User: The target is PRTRC system protein C from Pandoraea.

Target sequence: MKTEALQREFRYNSVKLADPAPAFTVQQVRDFYANTYPEIVNADIEGPEMAGSKQVYTFRRAVGTKGCVPISVKAARLMSLAEMGDVPAREHSFIGKLNRALNSGQVVAIPDRELRRIHRLYDEHAGEKA

Starting minibinder: SLLRKAFKELEEKYGLRIFMFPELNENSGIFEIEIIVRSKKKGSDDGMTIFAFDKDFKKAHEKALKLLAKELEKKGKDTKKFKKNRKKFLKSL

Here is the predicted structure of the unmutated complex.
């Protein structure tokens, strides 16, 4: 009878990464991917979490927003909340403009002040308290 | 790393820190590449964040790195070496 080792899955934030070698420790896997994403060496190592028969390890970014919610997801949620009247009316134009930019453009550059406004609105109206 | 080489000259010459993170919108299956540019110079207006979107992983990176070059050029930065190293990084994906 042959027993199978648990499969490992790695993620850099939300992006799945291949297991480069079954003999690598989790730290060695992180270091391997530093050749592609040098900031991964500073990432927090989370896990394992079980997903079916897989052990899932996540390398969580240390810079920027750590929540791993893509900006497109935040913008869509804010739009839904605004449509339901759950966000103050003074924010509706901004949320609408944000969603139009993200939906119609394939790239966007956002000044830091505007990015902070997006995150604040999400945290206030869409995010759960811990 | 090839990404480090692509950013290094810009960071050293212009006092910047440049970070790039891949993300996935699991609902749509669309990759989001986030590039964060921070300035080491107090009061500088060089700081920005770029988002690029594509279902194709490599294309999402390419779009992000192209916009980075354009935005830096708007700010008067020389991107010639960055563009050369960008090409090498994209081939490695």
């Amino acid at each position: 009878m042959k027993t199978e080792a648990l499969q490992r899955e790695f993620r850099y934030n939300s992006v799945k990464l291949a297991d480069p070698a079954p003999a690598f420790t989790v730290q060695q896997v992180r270091d391997f991917y530093a050749n592609t994403y040098p900031e991964i060496v500073n990432a927090d190592i989370e896990g394992p979490e079980m997903a079916g028969s897989k052990q899932v390890y996540t390398f969580r970014r240390a810079v920027g927003t750590k929540g791993c919610v893509p900006i497109s997801v935040k913008a869509a949620r804010l739009m839904s909340l605004a449509e339901m009247g759950d966000v103050p009316a003074r924010e509706h134009s901004f949320i609408g403009k944000l969603n139009r930019a993200l939906n119609s453009g394939q790239v966007v550059a956002i000044p830091d002040r505007e990015l902070r406004r997006i995150h604040r609105l999400y945290d206030e109206h869409a995010g759960e308290k811990a | 790393s090839l990404l480090r080489k692509a950013f290094k000259e810009l960071e050293e010459k212009y006092g910047l820190r440049i970070f790039m993170f891949p993300e996935l919108n699991e609902n749509s299956g669309i990759f989001e590449i986030e590039i964060i540019v921070r300035s080491k110079k107090k009061g500088s207006d060089d700081g920005m964040t770029i988002f690029a979107f594509d279902k194709d992983f490599k294309k999402a990176h390419e779009k992000a790195l192209k916009l980075l070059a354009k935005e830096l050029e708007k700010k008067g930065k020389d991107t010639k070496k960055f563009k050369k190293n960008r090409k090498k990084f994209l081939k490695s994906l």

Advisor: All structures and all shifts in binding discussed here are computed, and none has been checked by measurement.

User: What does P22V do in the binder's first strand?

Advisor: P22 rests against the target's Y12, V15 and Y37. With valine, computed binding goes down sharply. The mutant cannot be placed reliably on the target, so it is only an inference that this hydrophobic patch needs proline's ring or the backbone shape it imposes. The starting design remains the reference, the best so far, on which each mutant is built.

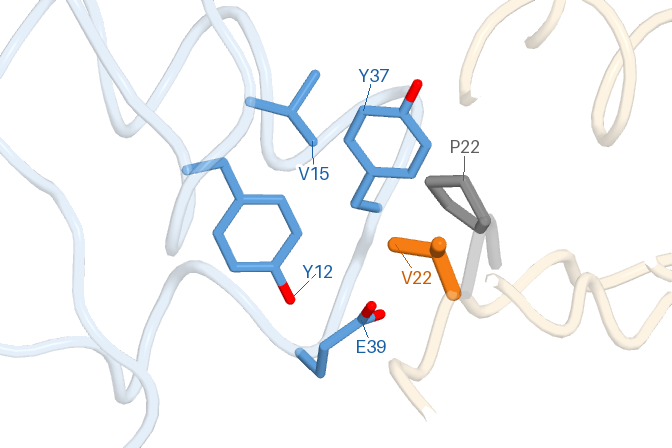
P22V near target Y12, V15 and Y37, with the old side chain gray, the new one orange and target residues blue. In every panel, a dashed line is a polar contact in that particular model; the discussion ignores those that don't recur across predictions.

User: And F19A, on the same strand?

Advisor: F19 lies against target E39 and V63. The substitution is predicted to be tolerated, with no clear change, so the reference stays. A19 only grazes E39, while binder M20 gains contact with target Y37. The aromatic ring seems to offer little net benefit.

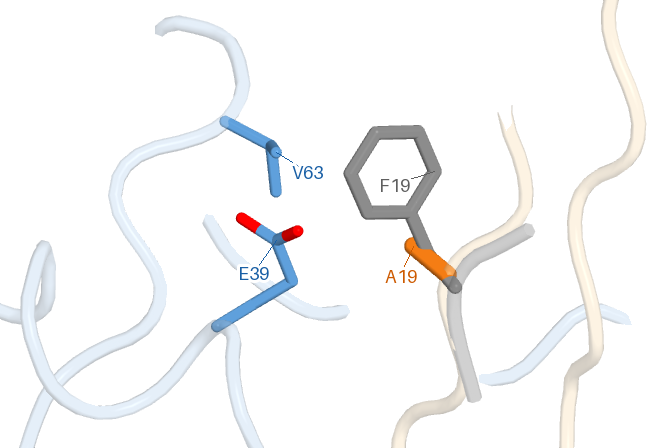
F19A beside target E39 and V63.

User: What about N25Y with A52Y?

Advisor: N25, in the first strand, hydrogen-bonds to target S72 and touches V73; A52, in the third, brushes target Q106 and V107. Predicted affinity is far lower, and the pair is dropped. No dependable complex emerges. Either bulky ring might crowd the interface, but their effects cannot be separated.

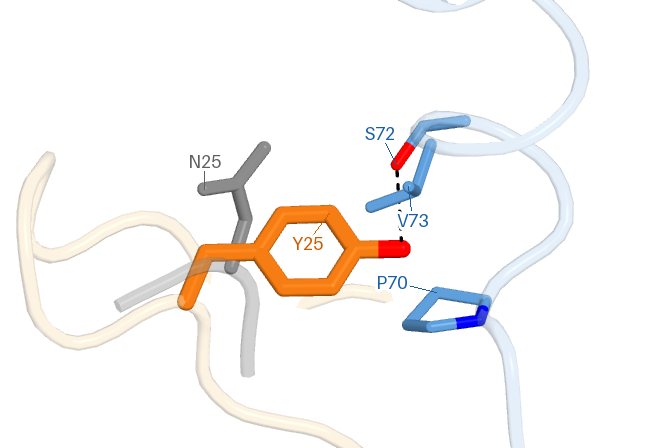
N25Y with target P70, S72 and V73.

User: How does L3W with T49Y fare?

Advisor: L3, in the first helix, touches target P38. T49 pairs its third-strand backbone with target I110 and lies against L115. This mutant is a poorer predicted binder and is not kept. Its placement is uncertain, so a lack of room for the rings is just one possibility.

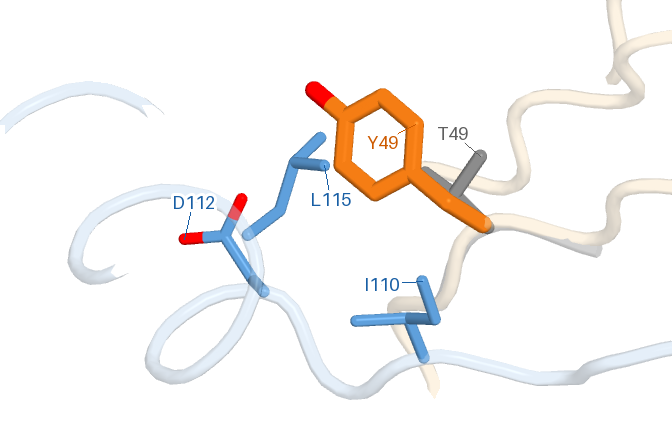
T49Y near target I110, D112 and L115.

User: Suppose L3A is combined with F21W?

Advisor: L3 meets target P38, and first-strand F21 sits against target Y12, R61 and V63. Computed binding goes down, leaving the reference unchanged. Without a trustworthy model of the complex, contacts cannot show whether the smaller alanine or the larger tryptophan is responsible.

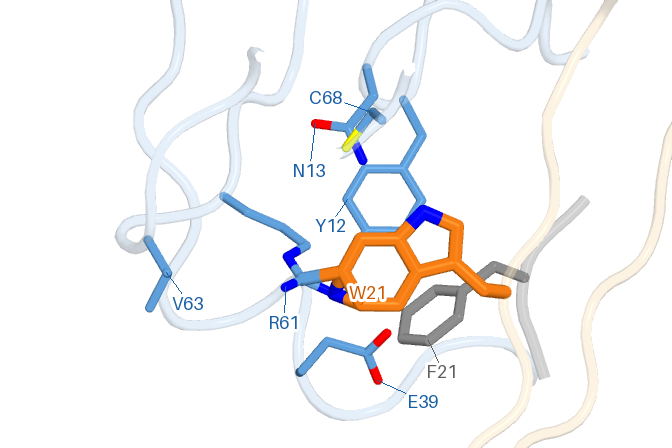
F21W among target Y12, E39, R61 and V63.

User: What happens with F51Y and F53M in the third strand?

Advisor: F51 contacts target I71, V108, I110 and L115, pairing its backbone with V108. F53 contacts target L102 and Q106, pairing with Q106. The mutant is expected to be a stronger binder and becomes the reference. Y51 keeps the same partners, while M53 retains only L102 in this model. Tyrosine adds a hydroxyl, and flexible methionine may adapt well to leucine, but no new contact explains the gain.

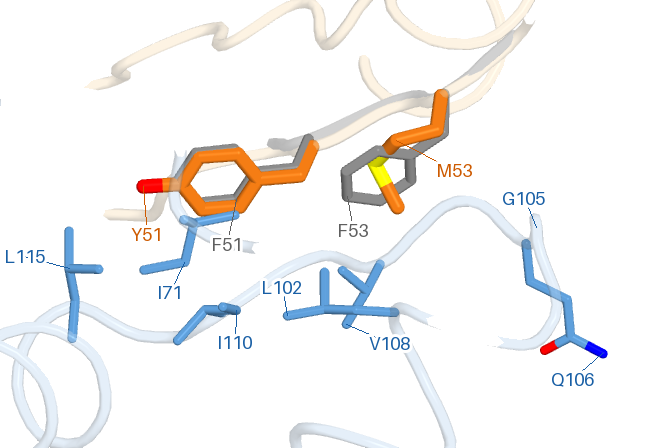
F51Y and F53M with target I71, L102, Q106, V108, I110 and L115.

User: And R4A together with M48F?

Advisor: R4, in the first helix, leans on target P38, and third-strand M48 makes a backbone hydrogen bond to target D112. Predicted affinity is higher, so both substitutions carry forward. A4 hardly reaches P38, and F48 keeps the bond. Binder D45 gains a salt bridge to target R116 and binder G47 pairs with the D112 backbone, though binder N25 loses its bond to target S72. The loop before the third strand may sit better, through either substitution.

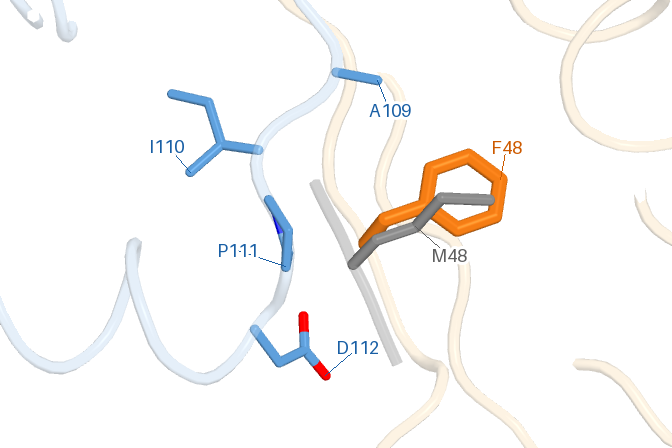
M48F alongside target A109, I110, P111 and D112.

User: What does L24F do?

Advisor: L24, in the first strand, touches target S14. Computed binding is essentially unchanged, and the reference keeps leucine. F24 still touches S14 and shows a backbone hydrogen bond to it. A small polar serine probably offers a larger ring little extra surface.

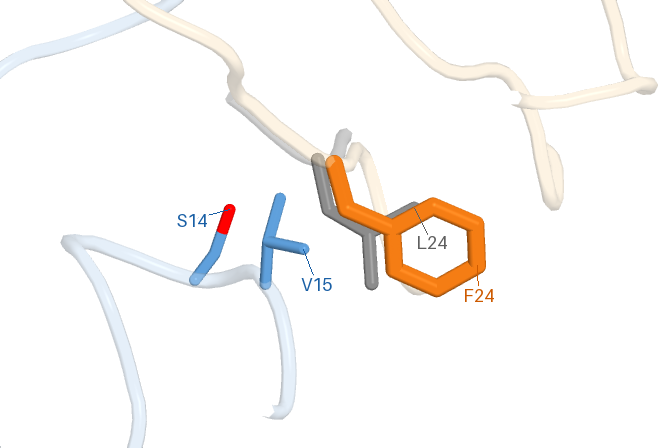
L24F near target S14 and V15.

User: How about F19N?

Advisor: In the reference, F19 contacts target E39. The mutant is a better predicted binder and takes over as reference. N19 stays against E39, while some packing elsewhere disappears, including binder F21 against target V63. A polar amide may suit the charged glutamate better than a hydrophobic group does, which would explain why merely removing the ring with alanine brings no gain.

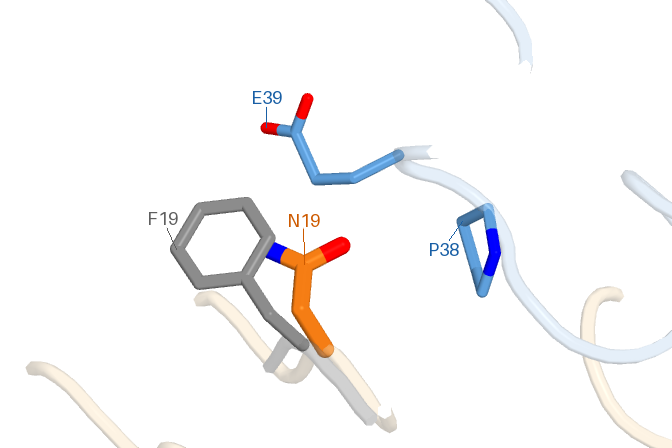
F19N beside target P38 and E39.

User: What comes of E23Q with D45P?

Advisor: Both original residues form salt bridges, first-strand E23 with target R61 and loop residue D45 with target R116. Computed binding goes up, and this becomes the reference. Both bridges are gone: Q23 lies against target P70, and P45 has no lasting partner. Proline might stiffen the loop, or neutral glutamine might fit better near P70; neither is isolated. Salt bridges can evidently be expendable.

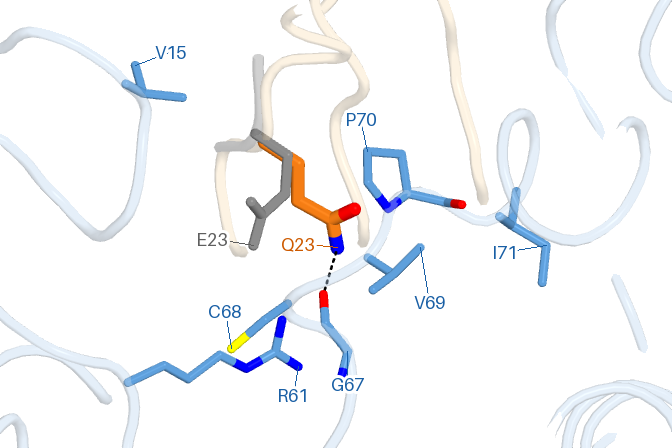
E23Q with target V15, R61 and P70.

User: And N19L with F48M?

Advisor: N19 now only skims target P38 and E39, as F48 does the target stretch from A109 to D112. Predicted affinity is much lower, so neither substitution is kept. L19 contacts E39 and M48 makes a backbone hydrogen bond to D112, but binder R38 loses its salt bridge with D112. That loss, or a greasy side chain returning beside glutamate, could be the cost.

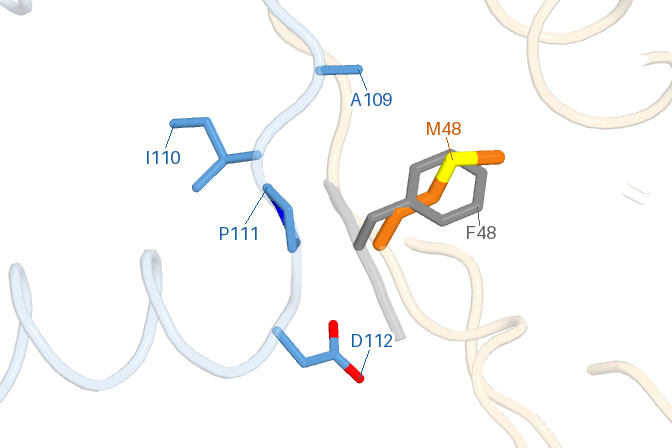
F48M along target A109 to D112.

User: What if A4R and Y51F restore two starting residues?

Advisor: A4 touches target N35 and bonds to its backbone. Y51 contacts target I71, I110 and L115 and pairs with V108. The combination is predicted to be severely damaging, and the reference stands. R4 keeps the N35 contacts, whereas F51 trades I110 and L115 for target S72 and L102, and binder E32 loses contacts with target P70 and I71. The interface appears to shift, though this pair cannot reveal which substitution drives it.

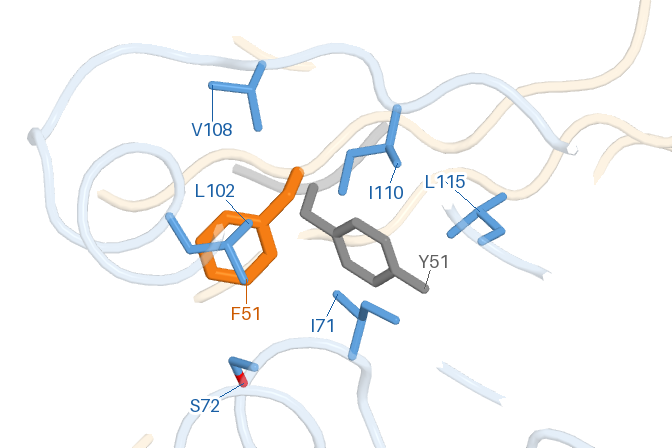
Y51F among target I71, S72, L102, V108, I110 and L115.

User: Then what does Y51F do alone?

Advisor: Y51 starts against the same target residues, I71, I110 and L115. Computed binding again goes down steeply, so tyrosine stays. F51 keeps those partners and the backbone bond to target V108, leaving the drop unexplained by contacts. Still, this isolates the hydroxyl as important in this reference, and its removal could account for the previous result without A4R.

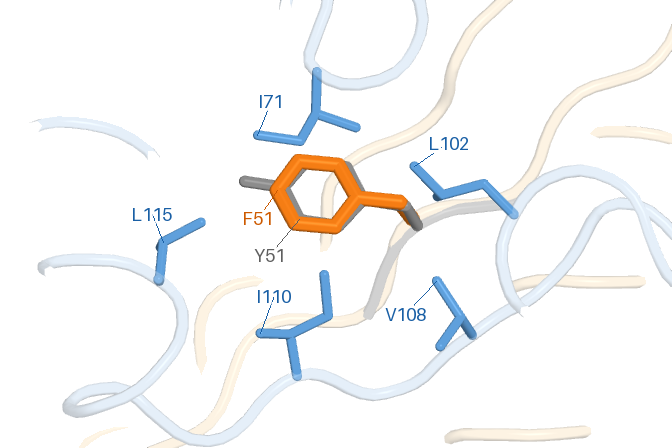
Y51F with target I71, V108, I110 and L115.

User: How do L24Y and N25R fare together?

Advisor: L24 lightly brushes target S14, V15 and P70, and N25 rests on target V73. The mutant is expected to be a much weaker binder and is set aside. Neither new residue holds a stable contact, and distant binder A4 loses target N35. Perhaps the larger side chains fit poorly here and displace the binder.

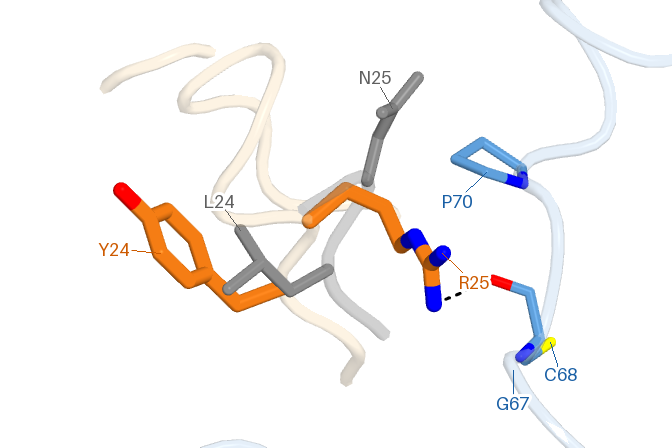
L24Y and N25R near target G67, C68 and P70, with the old binder laid onto the new pose.

User: What about A4L with E26Q?

Advisor: A4 sits against target N35, backbone bonded to backbone, and loop residue E26 touches target S14. Predicted affinity is lower, and the reference holds. Those contacts persist and L4 also reaches target P38, while binder K63 loses target V107. The contacts give no clear cause; extra hydrophobic contact does not guarantee improvement.

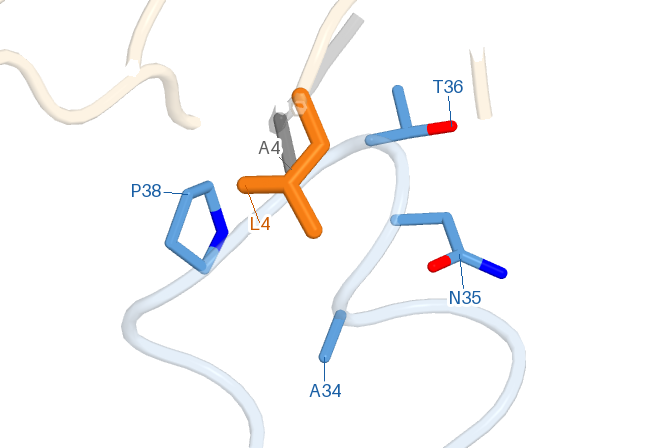
A4L beside target A34, N35, T36 and P38.

User: And G47A with F48I?

Advisor: Loop residue G47 hydrogen-bonds through its backbone to target D112, and F48 skirts target A109 to D112. This is a far poorer predicted binder and is discarded. Both new residues make only glancing contact, and position 47 loses its bonds. Glycine may allow a backbone shape that alanine resists, although branched isoleucine could also disturb the loop.

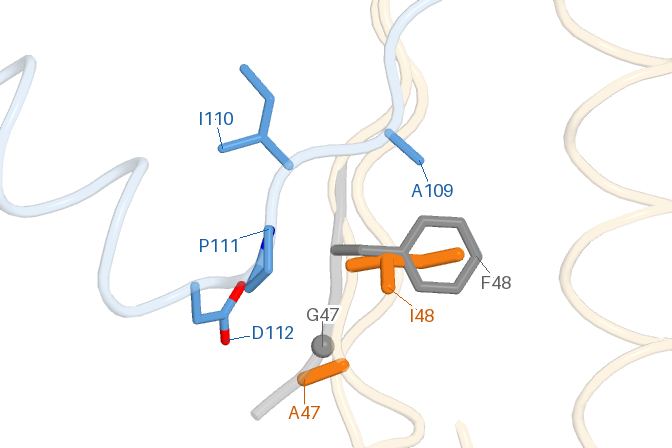
G47A and F48I with target I110, P111 and D112.

User: What happens with L24Q and I36Y?

Advisor: L24 is at the fringe of target S14, V15 and P70, and second-strand I36 scarcely meets target R61. Computed binding goes down a long way, so the reference stays. Q24 makes a backbone hydrogen bond to S14 and Y36 reaches target L115. Binder E34 replaces binder E32 against P70, suggesting that the strands slide into a less favorable position despite the new contacts.

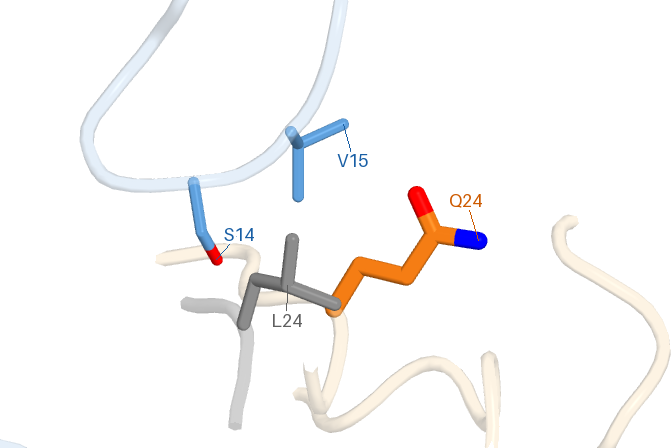
L24Q near target S14 and V15.

User: What does M53E do?

Advisor: In this reference, M53 lies against target L102 and Q106 and pairs with the Q106 backbone. The substitution is predicted to be highly damaging, and methionine is retained. No reliable bound structure results. Since phenylalanine and methionine are both accommodated, the likely problem is placing a charge against hydrophobic L102.

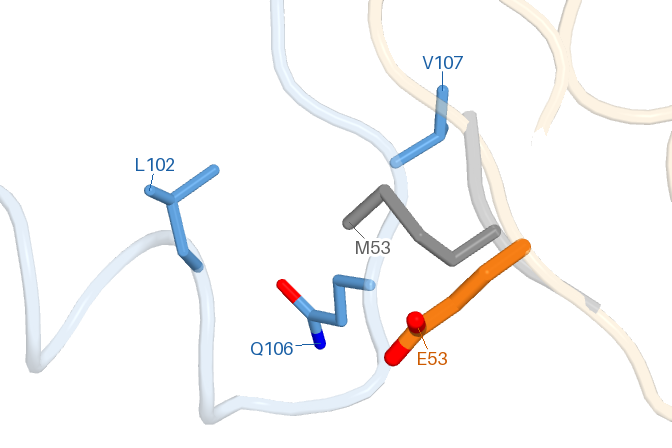
M53E beside target L102, Q106 and V107.

User: How about N25S with E34D?

Advisor: N25 touches target V73, and second-strand E34 forms a salt bridge with target R61. Predicted affinity is far lower, and neither substitution is adopted. The complex is too uncertain to read contacts from. Both side chains shorten, so either may fall short of its partner, even though aspartate keeps the charge.

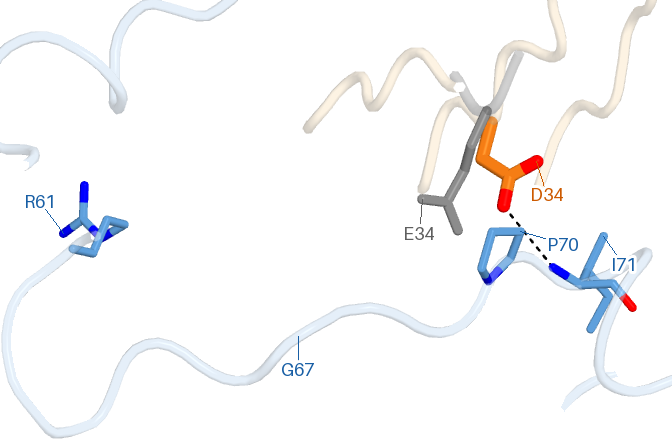
E34D with target R61, G67, P70 and I71.

User: Which design comes out best overall, and what does this target want?

Advisor: The best is the reference carrying R4A, F19N, E23Q, D45P, M48F, F51Y and F53M, a far better predicted binder than the start.

Its sequence: SLLAKAFKELEEKYGLRINMFPQLNENSGIFEIEIIVRSKKKGSPDGFTIYAMDKDFKKAHEKALKLLAKELEKKGKDTKKFKKNRKKFLKSL

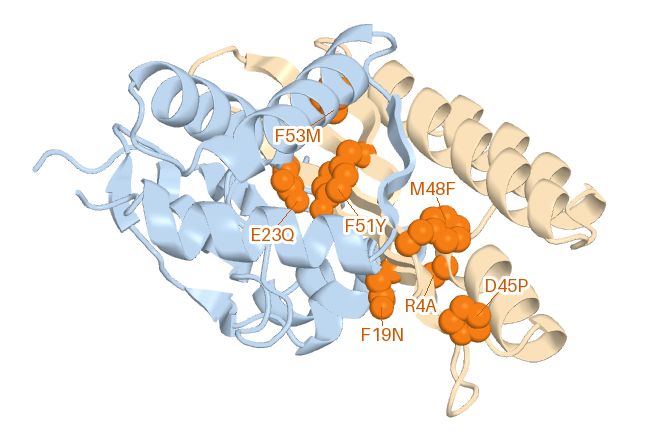
The whole final complex, with the target pale blue, the binder pale orange and side chains that differ from the start as orange spheres.

The predictions favor a third strand whose backbone pairs, at binder positions 49, 51 and 53, with target I110, V108 and Q106. They prefer tyrosine over phenylalanine at 51, against target I71, I110 and L115, and a hydrophobic side chain at 53, against target L102. In the first strand, they favor proline at 22, against target Y12, V15 and Y37, and polar asparagine at 19, near target E39.

Evidence from paired substitutions is less direct. It supports keeping binder G47 and F48 beside target D112, binder E34 long enough to reach target R61, and binder N25 by target V73, along with a small alanine at 4, neutral glutamine at 23 and proline at 45. Binder E32 also hydrogen-bonds to target I71 and S72, and binder R38 bridges to target D112, though neither position is varied.

The predictions argue against valine at 22, glutamate at 53 and losing the hydroxyl at 51. More tentatively, they discourage large aromatic replacements at binder positions 3, 21, 25, 36, 49 and 52, each tried only alongside another substitution.